# Substitutions in a minibinder against AglP

The target is the hexuronic acid methyltransferase AglP from Haloferax volcanii.

Target sequence: MTIVKKVARLRDWIALKTGAIRSPMIAEVSGYAARFTVQSVEEIWRIRDLRGEQDVIRLLLEEAEEDDVLWDVGSNIGTHACICSTKANVFAFEPNPDTFDRLTENSDRAPGTVIPLRYGLSSSSGDISFEPSPIAANGTHKVSTEGSMTIKTISGDELVESGEVPKPNVVKVDVEGHELEVLKGMTNALQSVNFVIVEIHAGVDPKDVTKLLSEAKLSTEITKLNRDEDFVIGRRQND

Starting binder sequence: MTPKEKFIAKLKELRRTHEKAVRRNKRKIRRAIRAIKKAGGEEAAKLARELRSVMKKLENANDFYRILVNNAIDDYLAAV

This is the structural model for those sequences.
Amino acid sequence: MTIVKKVARLRDWIALKTGAIRSPMIAEVSGYAARFTVQSVEEIWRIRDLRGEQDVIRLLLEEAEEDDVLWDVGSNIGTHACICSTKANVFAFEPNPDTFDRLTENSDRAPGTVIPLRYGLSSSSGDISFEPSPIAANGTHKVSTEGSMTIKTISGDELVESGEVPKPNVVKVDVEGHELEVLKGMTNALQSVNFVIVEIHAGVDPKDVTKLLSEAKLSTEITKLNRDEDFVIGRRQND
Amino acid sequence: MTPKEKFIAKLKELRRTHEKAVRRNKRKIRRAIRAIKKAGGEEAAKLARELRSVMKKLENANDFYRILVNNAIDDYLAAV
């Protein structure tokens, strides 16, 4: 962390503790807004500048029709979910218990429907161990068989079949290296999807993601969205 | 764009998104009325309690609209 970032971190920490930064904070994209409680400098920074997620949120808002079902896979504290909830009915998946509590609190304050679900979407149901991030808002987690925390997994298709979650029209996937397993578990649910965006993390080949989306008859594109990460976008052609 | 043109465009944007949020809320209330008419007493009571959440979402959307319009006013006044 640079000296400049250390000074900014201390300033914002002091502002949080003294009440100079008021919680909840408001974030807005294209006139769609949501309110977020903040309990750490990491959350302040996530909400203040959206960590460059503005283009992803804008695409989700543009591609969603009113009252569409949106799945926010890897929702973290609900930044995408809550902002998009003014337009879509959002089902937000976050398996980390501490982060899920934050998501639930923010979902309660959302301007529209956000249903928080404490699952890691995967190809199958079960329990997966991982090493939790020391900072809940960081969103960095690794899956391991020997981790100190266990999360519940389920496939998206099982959730639809059980009636717990409706089929999606719009999907965002940001799951820190688990992207392929998420998609393998929702091959039936992908049939109703008109737009999906997948953030590609280290260890995942974007061509493997385009292959899975093409099998669902989505046209695909790999793009940067003015960021360092690759994104895979899938769109349904209507004719 | 001039500051005035940006301000007007922002106000139109905020009005449009707020109107959409209100319409979605009204649709949810209409759906709830239909569901309550079909439901037995215990189920109807559950549905009626869920309407509290629907009204809370409208309250949140109205608060956001007020705050965002005030922010747009402040931004304009700082630019002139």
């Amino acid at each position: 962390m640079t000296i400049v970032k250390k000074v900014a971190r201390l300033r914002d920490w002091i502002a949080l503790k003294t009440g100079a930064i008021r919680s909840p904070m408001i974030a807005e994209v294209s006139g769609y807004a949501a309110r977020f409680t903040v309990q750490s400098v990491e959350e302040i920074w996530r909400i203040r500048d959206l960590r460059g997620e503005q283009d992803v949120i804008r695409l989700l808002l543009e591609e969603a029709e009113e009252d569409d079902v949106l799945w926010d896979v890897g929702s973290n504290i609900g930044t995408h979910a809550c902002i998009c909830s003014t337009k879509a009915n959002v089902f937000a998946f976050e398996p980390n218990p501490d982060t899920f509590d934050r998501l639930t609190e923010n979902s309660d304050r959302a301007p529209g429907t956000v249903i928080p679900l404490r699952y890691g979407l995967s190809s199958s149901s079960g329990d997966i161990s991982f090493e939790p991030s020391p900072i809940a808002a960081n969103g960095t987690h690794k899956v391991s068989t020997e981790g100190s925390m266990t999360i519940k997994t389920i496939s998206g298709d099982e959730l639809v079949e059980s009636g717990e979650v409706p089929k999606p029209n719009v999907v965002k996937v940001d799951v820190e290296g688990h992207e392929l397993e998420v998609l393998k578990g929702m091959t039936n649910a992908l049939q109703s999807v008109n737009f999906v965006i997948v953030e590609i993390h280290a260890g995942v080949d974007p061509k493997d993601v385009t292959k899975l989306l093409s099998e669902a008859k989505l046209s695909t594109e790999i793009t940067k969205l003015n960021r360092d990460e690759d994104f895979v976008i899938g769109r349904r052609q209507n004719d | 764009m001039t500051p005035k043109e940006k301000f007007i465009a922002k106000l139109k944007e905020l009005r449009r998104t707020h109107e959409k949020a209100v319409r979605r809320n009204k649709r949810k209330i209409r759906r709830a009325i239909r569901a309550i008419k079909k439901a037995g007493g215990e189920e109807a009571a559950k549905l009626a309690r869920e309407l509290r959440s629907v009204m809370k979402k409208l309250e949140n959307a109205n608060d956001f609209y007020r705050i965002l319009v005030n922010n747009a006013i402040d931004d304009y006044l700082a630019a002139v």

All structures and changes in binding described here are computed predictions, and none has been checked by measurement.

## Mutant 1: T to V at position 17

What happens when a methyl group replaces this hydroxyl in the binder's first helix?

Result: The substitution is predicted to boost binding over the starting design. That design cannot be placed reliably on the target, whereas the mutant settles with V17 against target G31 and Y32. V is close to T in size but nonpolar, which probably suits this glycine and aromatic surface. The mutant becomes the reference, the design on which further substitutions are made and judged.

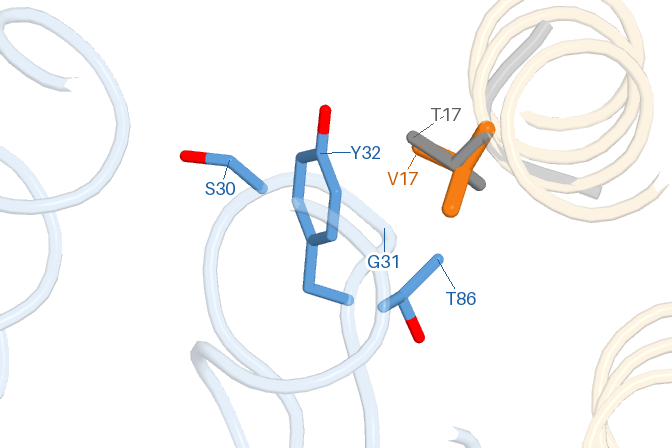
T to V at position 17, with the old side chain gray, the new one orange, and target S30, G31, Y32 and T86 blue. Dashes in these pictures mark polar contacts in a single prediction; some don't hold up in repeat predictions, and the text doesn't count them.

## Mutant 2: N to F at position 60 and L to Y at position 68

How does the second helix respond to these aromatic side chains?

Result: Predicted affinity decreases sharply. In the reference, binder N60 hydrogen-bonds to the backbone of target A110, and binder L68 rests on target E28. The mutant has no dependable binding pose. The rings may be too bulky, though neither is tested alone. The reference stays.

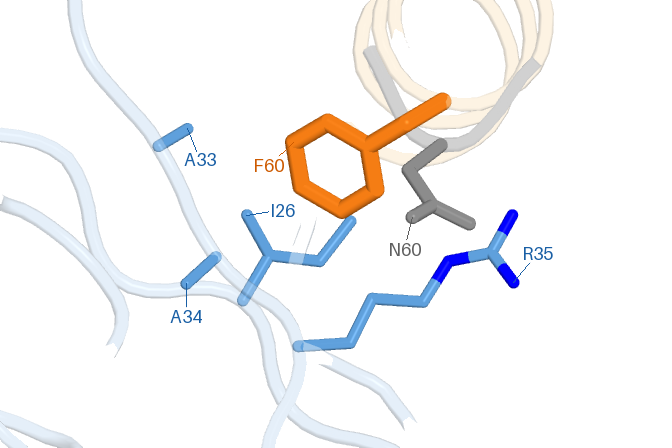
N to F at position 60, with the old binder overlaid on the new pose, near target I26, A33, A34 and R35.

## Mutant 3: A to T at position 21 and L to V at position 68

What follows from placing a beta-branched residue in each helix?

Result: The pair is computed to be unfavorable and is dropped. Beforehand, binder A21 grazes target T86 and binder L68 meets target E28. Afterward, the binder's placement is uncertain, so the contacts cannot show which substitution is responsible.

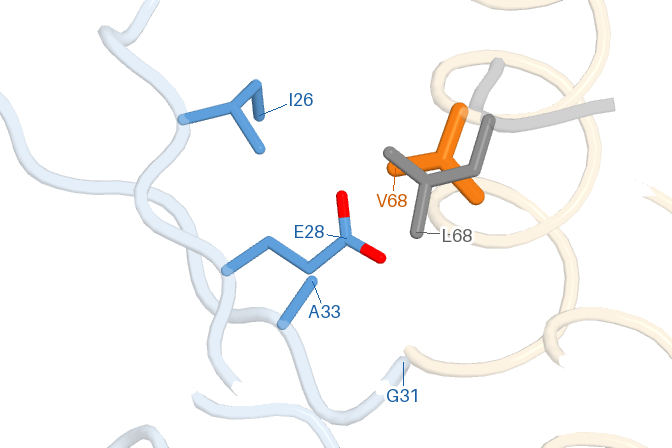
L to V at position 68, beside target I26, E28, G31 and A33.

## Mutant 4: K to M at position 57 and D to E at position 63

What is the effect of removing a positive charge and lengthening an acid in the second helix?

Result: The modelled interface improves. Binder K57 hydrogen-bonds to the backbone of target S107 and G112 and lies against P111 and G112, while M57 keeps only the G112 packing. Binder E63 preserves the salt bridge of D63 to target R35. Elsewhere, binder N60 gains packing on target P111, but salt bridges to target E66 and D108 disappear, so the contacts do not readily explain the gain. Both substitutions enter the reference.

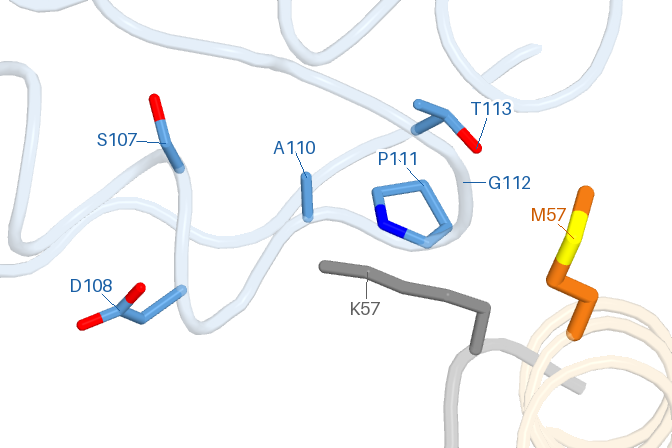
K to M at position 57, with target S107, D108 and A110 through T113.

## Mutant 5: F to I at position 64 and L to Q at position 68

How does the second helix fare without this ring and with a new amide?

Result: Predicted affinity is essentially unchanged. Binder I64 covers the same target residues as F64: I26, A33, A34, R35 and P111. This suggests that the patch does not require a ring. Binder Q68 exchanges packing on target E28 for a hydrogen bond to it and leans on target A33. Neither substitution is kept.

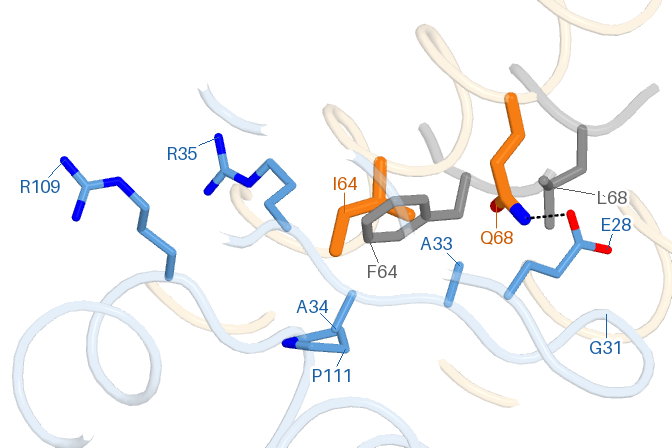
F to I at position 64 and L to Q at position 68, with target E28, G31, A33, A34, R35, R109 and P111.

## Mutant 6: E to V at position 13 and E to W at position 63

What happens when an acid in each helix turns hydrophobic?

Result: The pair is predicted to destabilize the complex severely. In the reference, binder E13 lies near the like charge of target E28, but it also contacts target S30 and G31 and hydrogen-bonds to the G31 backbone. Binder E63 pairs with target R35. No reliable pose emerges for the mutant, perhaps because losing these polar interactions outweighs any relief from repulsion. The reference stands.

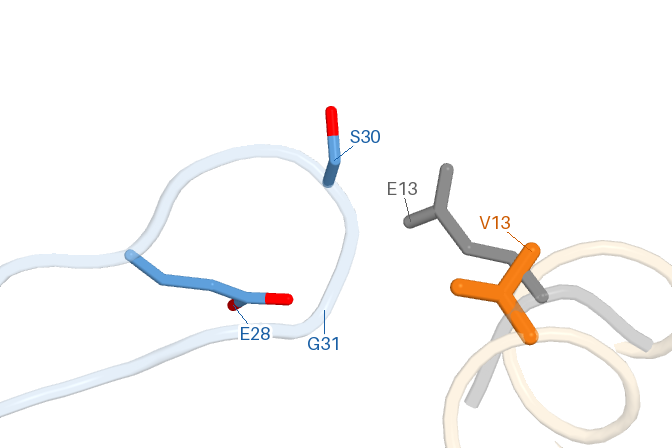
E to V at position 13, near target E28, S30 and G31.

## Mutant 7: F to L at position 64 and L to Q at position 68

How does L serve at binder position 64 alongside Q68?

Result: This combination is predicted to diminish binding and is not kept. Binder L64 retains most partners of F64 but loses target R35, and binder Q68 only brushes the target. Mutant 5 differs solely in having I64, so the predictions favor I over L here, possibly because its branching fits better against R35.

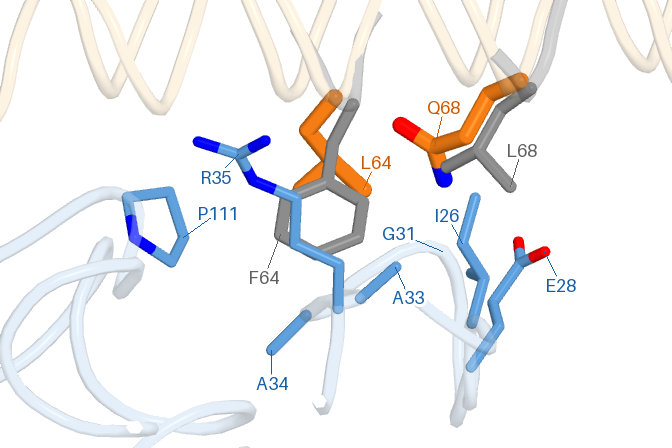
F to L at position 64 and L to Q at position 68, with the old binder overlaid on the new pose, near target I26, E28, A33, R35 and P111.

## Mutant 8: R to K at position 27 and N to Y at position 60

What comes of exchanging basic residues in the first helix while adding a ring to the second?

Result: The modelled interface deteriorates. Binder K27 maintains the salt bridge of R27 to target D67. Binder Y60 lies against target R35, R109 and P111 but lacks the hydrogen bond from N60 to the P111 backbone. The added packing may not repay that loss, although K27 could also contribute. The reference is retained.

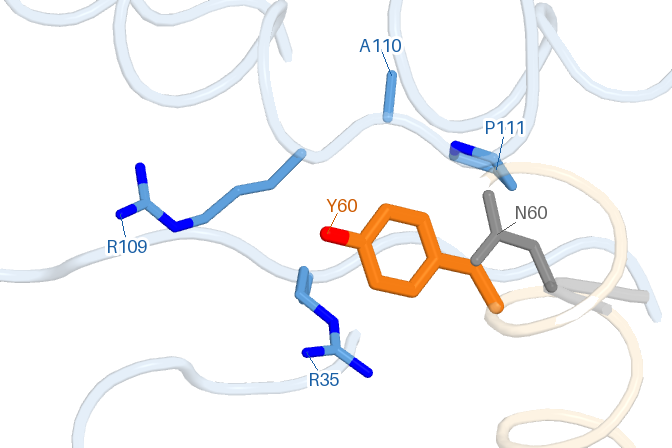
N to Y at position 60, with target R35, R109, A110 and P111.

## Mutant 9: R to Y at position 24 and N to M at position 60

How does the binder respond to less polar side chains at these interface positions?

Result: Predicted affinity decreases. Binder R24 forms a salt bridge with target D67 and hydrogen-bonds to target N89 and the T86 backbone. Y24 offers only a hydrogen bond to D67 and packing on target E66. Binder M60 touches target A110 and P111 without the backbone hydrogen bond of N60. Either loss of polar contact could matter, and both substitutions are discarded.

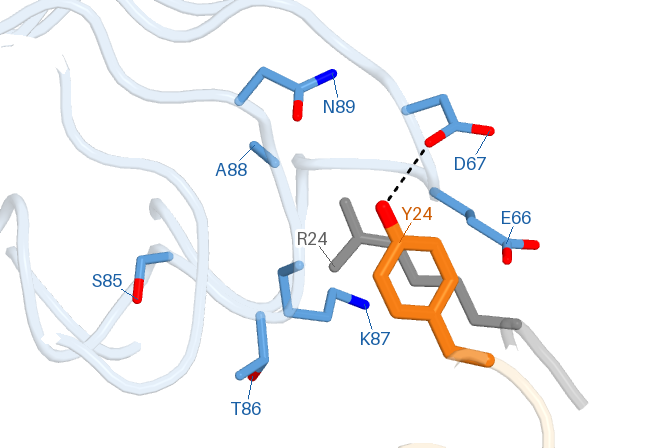
R to Y at position 24, with target E66, D67 and S85 through N89.

## Mutant 10: E to Q at position 13 and L to Q at position 68

What do neutral amides do at these binder positions near target E28?

Result: They are computed to be highly unfavorable. The complex can no longer be modelled with confidence, leaving it unclear what replaces the contacts of binder E13 with target S30 and G31, or of binder L68 with E28. Q68 is tolerated in mutant 5, which casts suspicion on Q13 without isolating it. The reference stays.

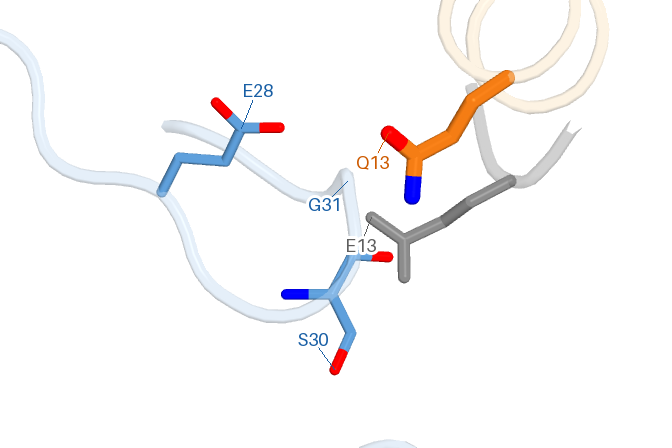
E to Q at position 13, beside target E28, S30 and G31.

## Mutant 11: A to E at position 9

What does an added negative charge do early in the first helix?

Result: Predicted binding stays about the same. Neither A9 nor E9 of the binder makes lasting contact with the target, which probably explains the indifference. The reference keeps A9.

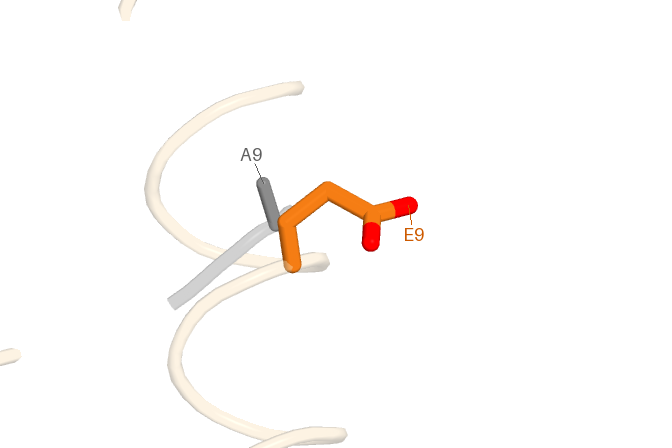
A to E at position 9, with no target residue near enough to be drawn.

## Mutant 12: K to R at position 10 and L to Q at position 14

How do these substitutions on neighboring turns of the first helix affect the complex?

Result: The modelled interface deteriorates greatly. Binder R10 keeps the salt bridge of K10 to target E28, and binder Q14 hydrogen-bonds to E28, whereas L14 only skims target G31. These contacts do not explain so large a decline. L14 might support the binder's own fold, but that is conjecture. Neither substitution is carried forward.

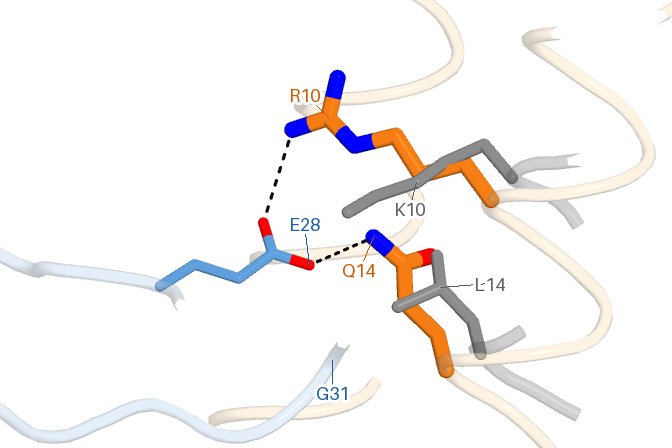
K to R at position 10 and L to Q at position 14, with target E28 and G31.

## Mutant 13: F to Y at position 64

What changes when this ring in the second helix gains a hydroxyl?

Result: The substitution is computed to be roughly neutral. Binder Y64 preserves the packing of F64 and adds a hydrogen bond to the backbone of target R109. That bond may merely offset the cost of taking the hydroxyl out of water. The reference is unchanged.

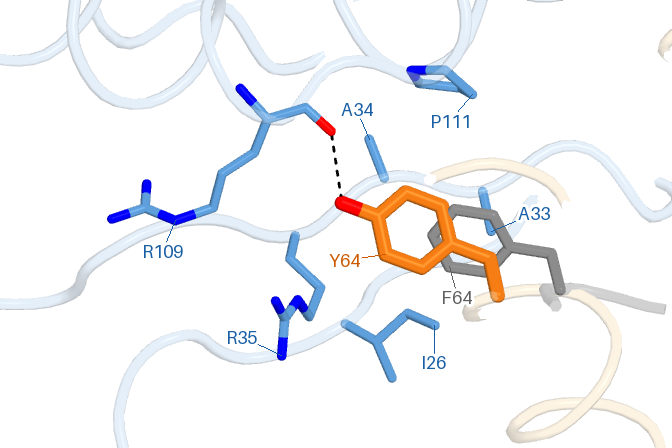
F to Y at position 64, among target I26, A33, A34, R35, R109 and P111.

## Mutant 14: M to K at position 57 and I to L at position 67

What happens when K returns to the second helix together with a swap between isomers?

Result: The pair is predicted to diminish binding strongly and is dropped. Binder K57 hydrogen-bonds to the backbone of target S107, D108 and A110, where M57 simply rests on target G112. Binder L67 has a looser contact with target I26 than I67 does, and binder F64 loses I26 as well. Poorer packing there, or partial burial of the new charge, could be responsible.

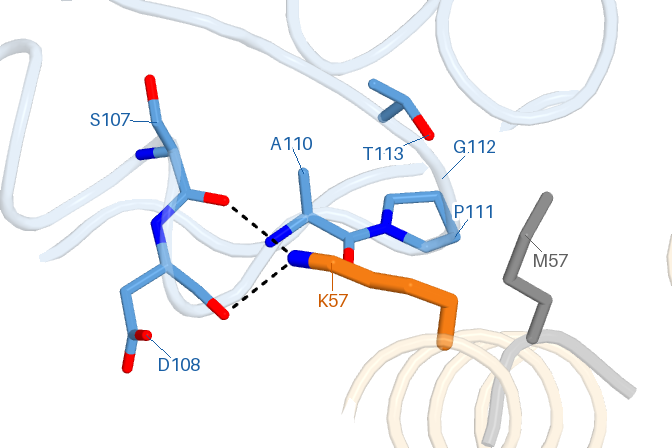
M to K at position 57, near target S107, D108 and A110 through T113.

## Mutant 15: M to W at position 57 and E to W at position 63

How does the interface respond to large indole rings on the second helix?

Result: Predicted affinity decreases steeply. Binder W57 spreads from target G112 onto P111 and T113, and binder W63 lies on target I26 and R35. However, the salt bridge to R35 is gone, and binder L68 leaves target E28. The rings may shift the helix unfavorably, so touching more residues need not mean a better fit. The reference stands.

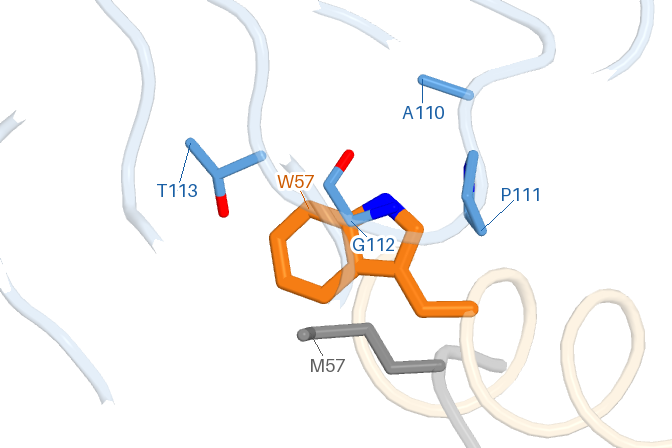
M to W at position 57, with target A110, P111, G112 and T113.

## Mutant 16: R to H at position 24 and F to Q at position 64

What follows from an imidazole in the first helix and an amide in the second?

Result: Together they are predicted to destabilize the complex. Binder H24 reaches the backbone of target S85 and T86 but lacks the links of R24 to target D67 and N89. Binder Q64 hydrogen-bonds to the backbone of target A33 and gives up the packing of F64 on target P111. Lost charge pairing and reduced nonpolar contact are both plausible causes. Neither substitution is kept.

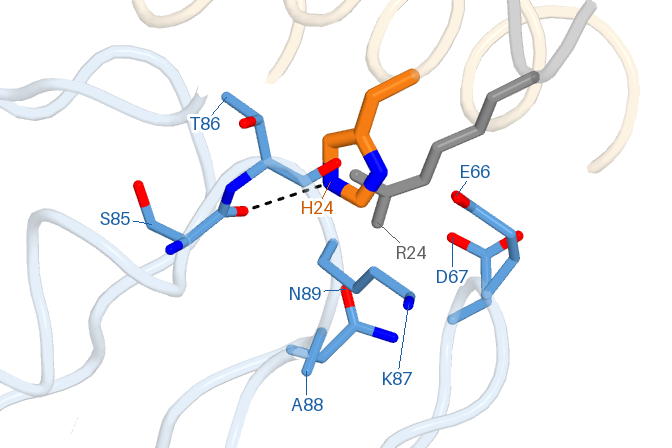
R to H at position 24, with target E66, D67 and S85 through N89.

## Mutant 17: K to L at position 20 and F to I at position 64

What is the effect of a branched aliphatic side chain at each of these positions?

Result: Predicted affinity increases greatly. Binder K20 sits near the like charge of target K87, whereas L20 nestles against target Y32, E66, T86 and K87. Binder I64 keeps most of the F64 contacts. Binder R23 and R27 gain salt bridges to target E66, while binder E63 loses its bridge to target R35.

Replacing repulsion with packing at position 20 is a plausible explanation, especially as I64 brings no gain alongside Q68 in mutant 5, but neither substitution is tested alone. Both enter the reference.

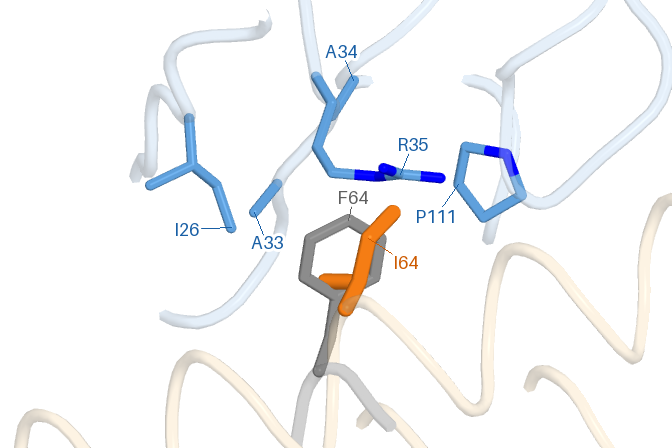
F to I at position 64, among target I26, A33, A34, R35 and P111.

## Mutant 18: E to F at position 50 and M to N at position 57

How does the second helix fare with a new ring and a short amide?

Result: The modelled interface improves slightly. Binder E50 has no persistent target partner, and F50 just reaches target T113. Binder M57 rests on target G112 and T113, while N57 contacts target P111 and G112 and hydrogen-bonds to the A110 and G112 backbone. A neutral amide may suit this loop, though F50 could share the credit. Both substitutions are kept.

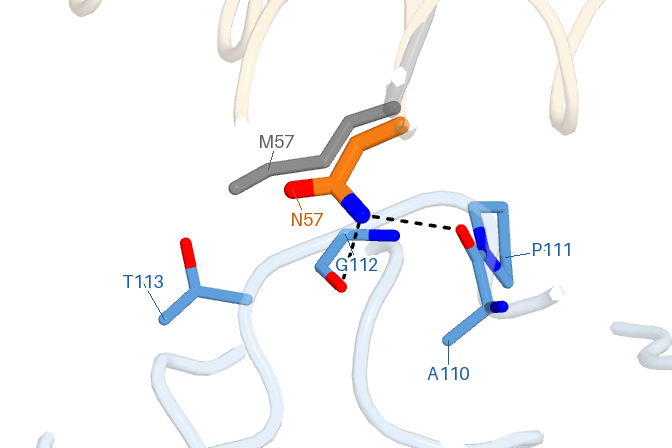
M to N at position 57, beside target A110, P111, G112 and T113.

## The final design

Mutant 18 is the best design overall, with predicted binding far stronger than that of the start. It carries V17, L20, F50, N57, E63 and I64.

Final binder sequence: MTPKEKFIAKLKELRRVHELAVRRNKRKIRRAIRAIKKAGGEEAAKLARFLRSVMKNLENANEIYRILVNNAIDDYLAAV

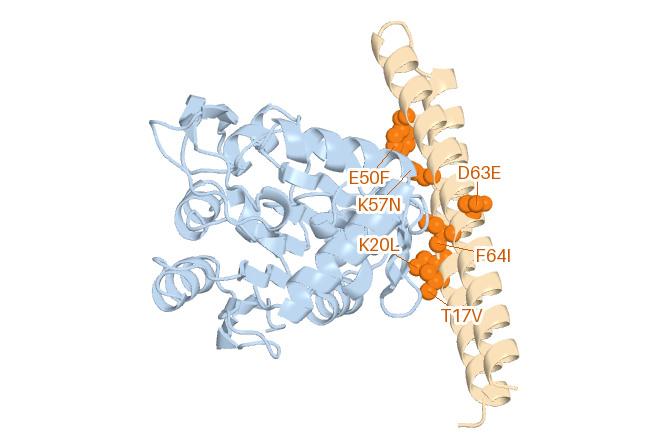
The whole final complex, with the target pale blue, the binder pale orange and the side chains that differ from the start as orange spheres.

## What this target wants from a binder

On the first helix, the predictions favor nonpolar side chains at binder positions 17 and 20, with V against target G31 and Y32 and L between target Y32 and K87. Binder R23, R24 and R27 supply positive charge for target E66 and D67, and R24 also hydrogen-bonds to nearby target backbone. Binder K10 pairs with target E28, and binder E13 lies against target S30 and G31.

On the second helix, the favored design uses small amides, N57 and N60, to hydrogen-bond to the target backbone between D108 and G112. Binder I64, I67 and L68 cover the surface formed by target I26, E28, A33, R35 and P111. Position 64 appears to accept I, F or Y.

The predictions argue against large hydrophobic residues at binder position 60, W at 57 or 63, L or Q at 64, a positive charge beside target K87, and replacement of binder E13, L14, R24 or I67. Most of these cautions come from paired substitutions, so they apply most firmly to the combinations tested.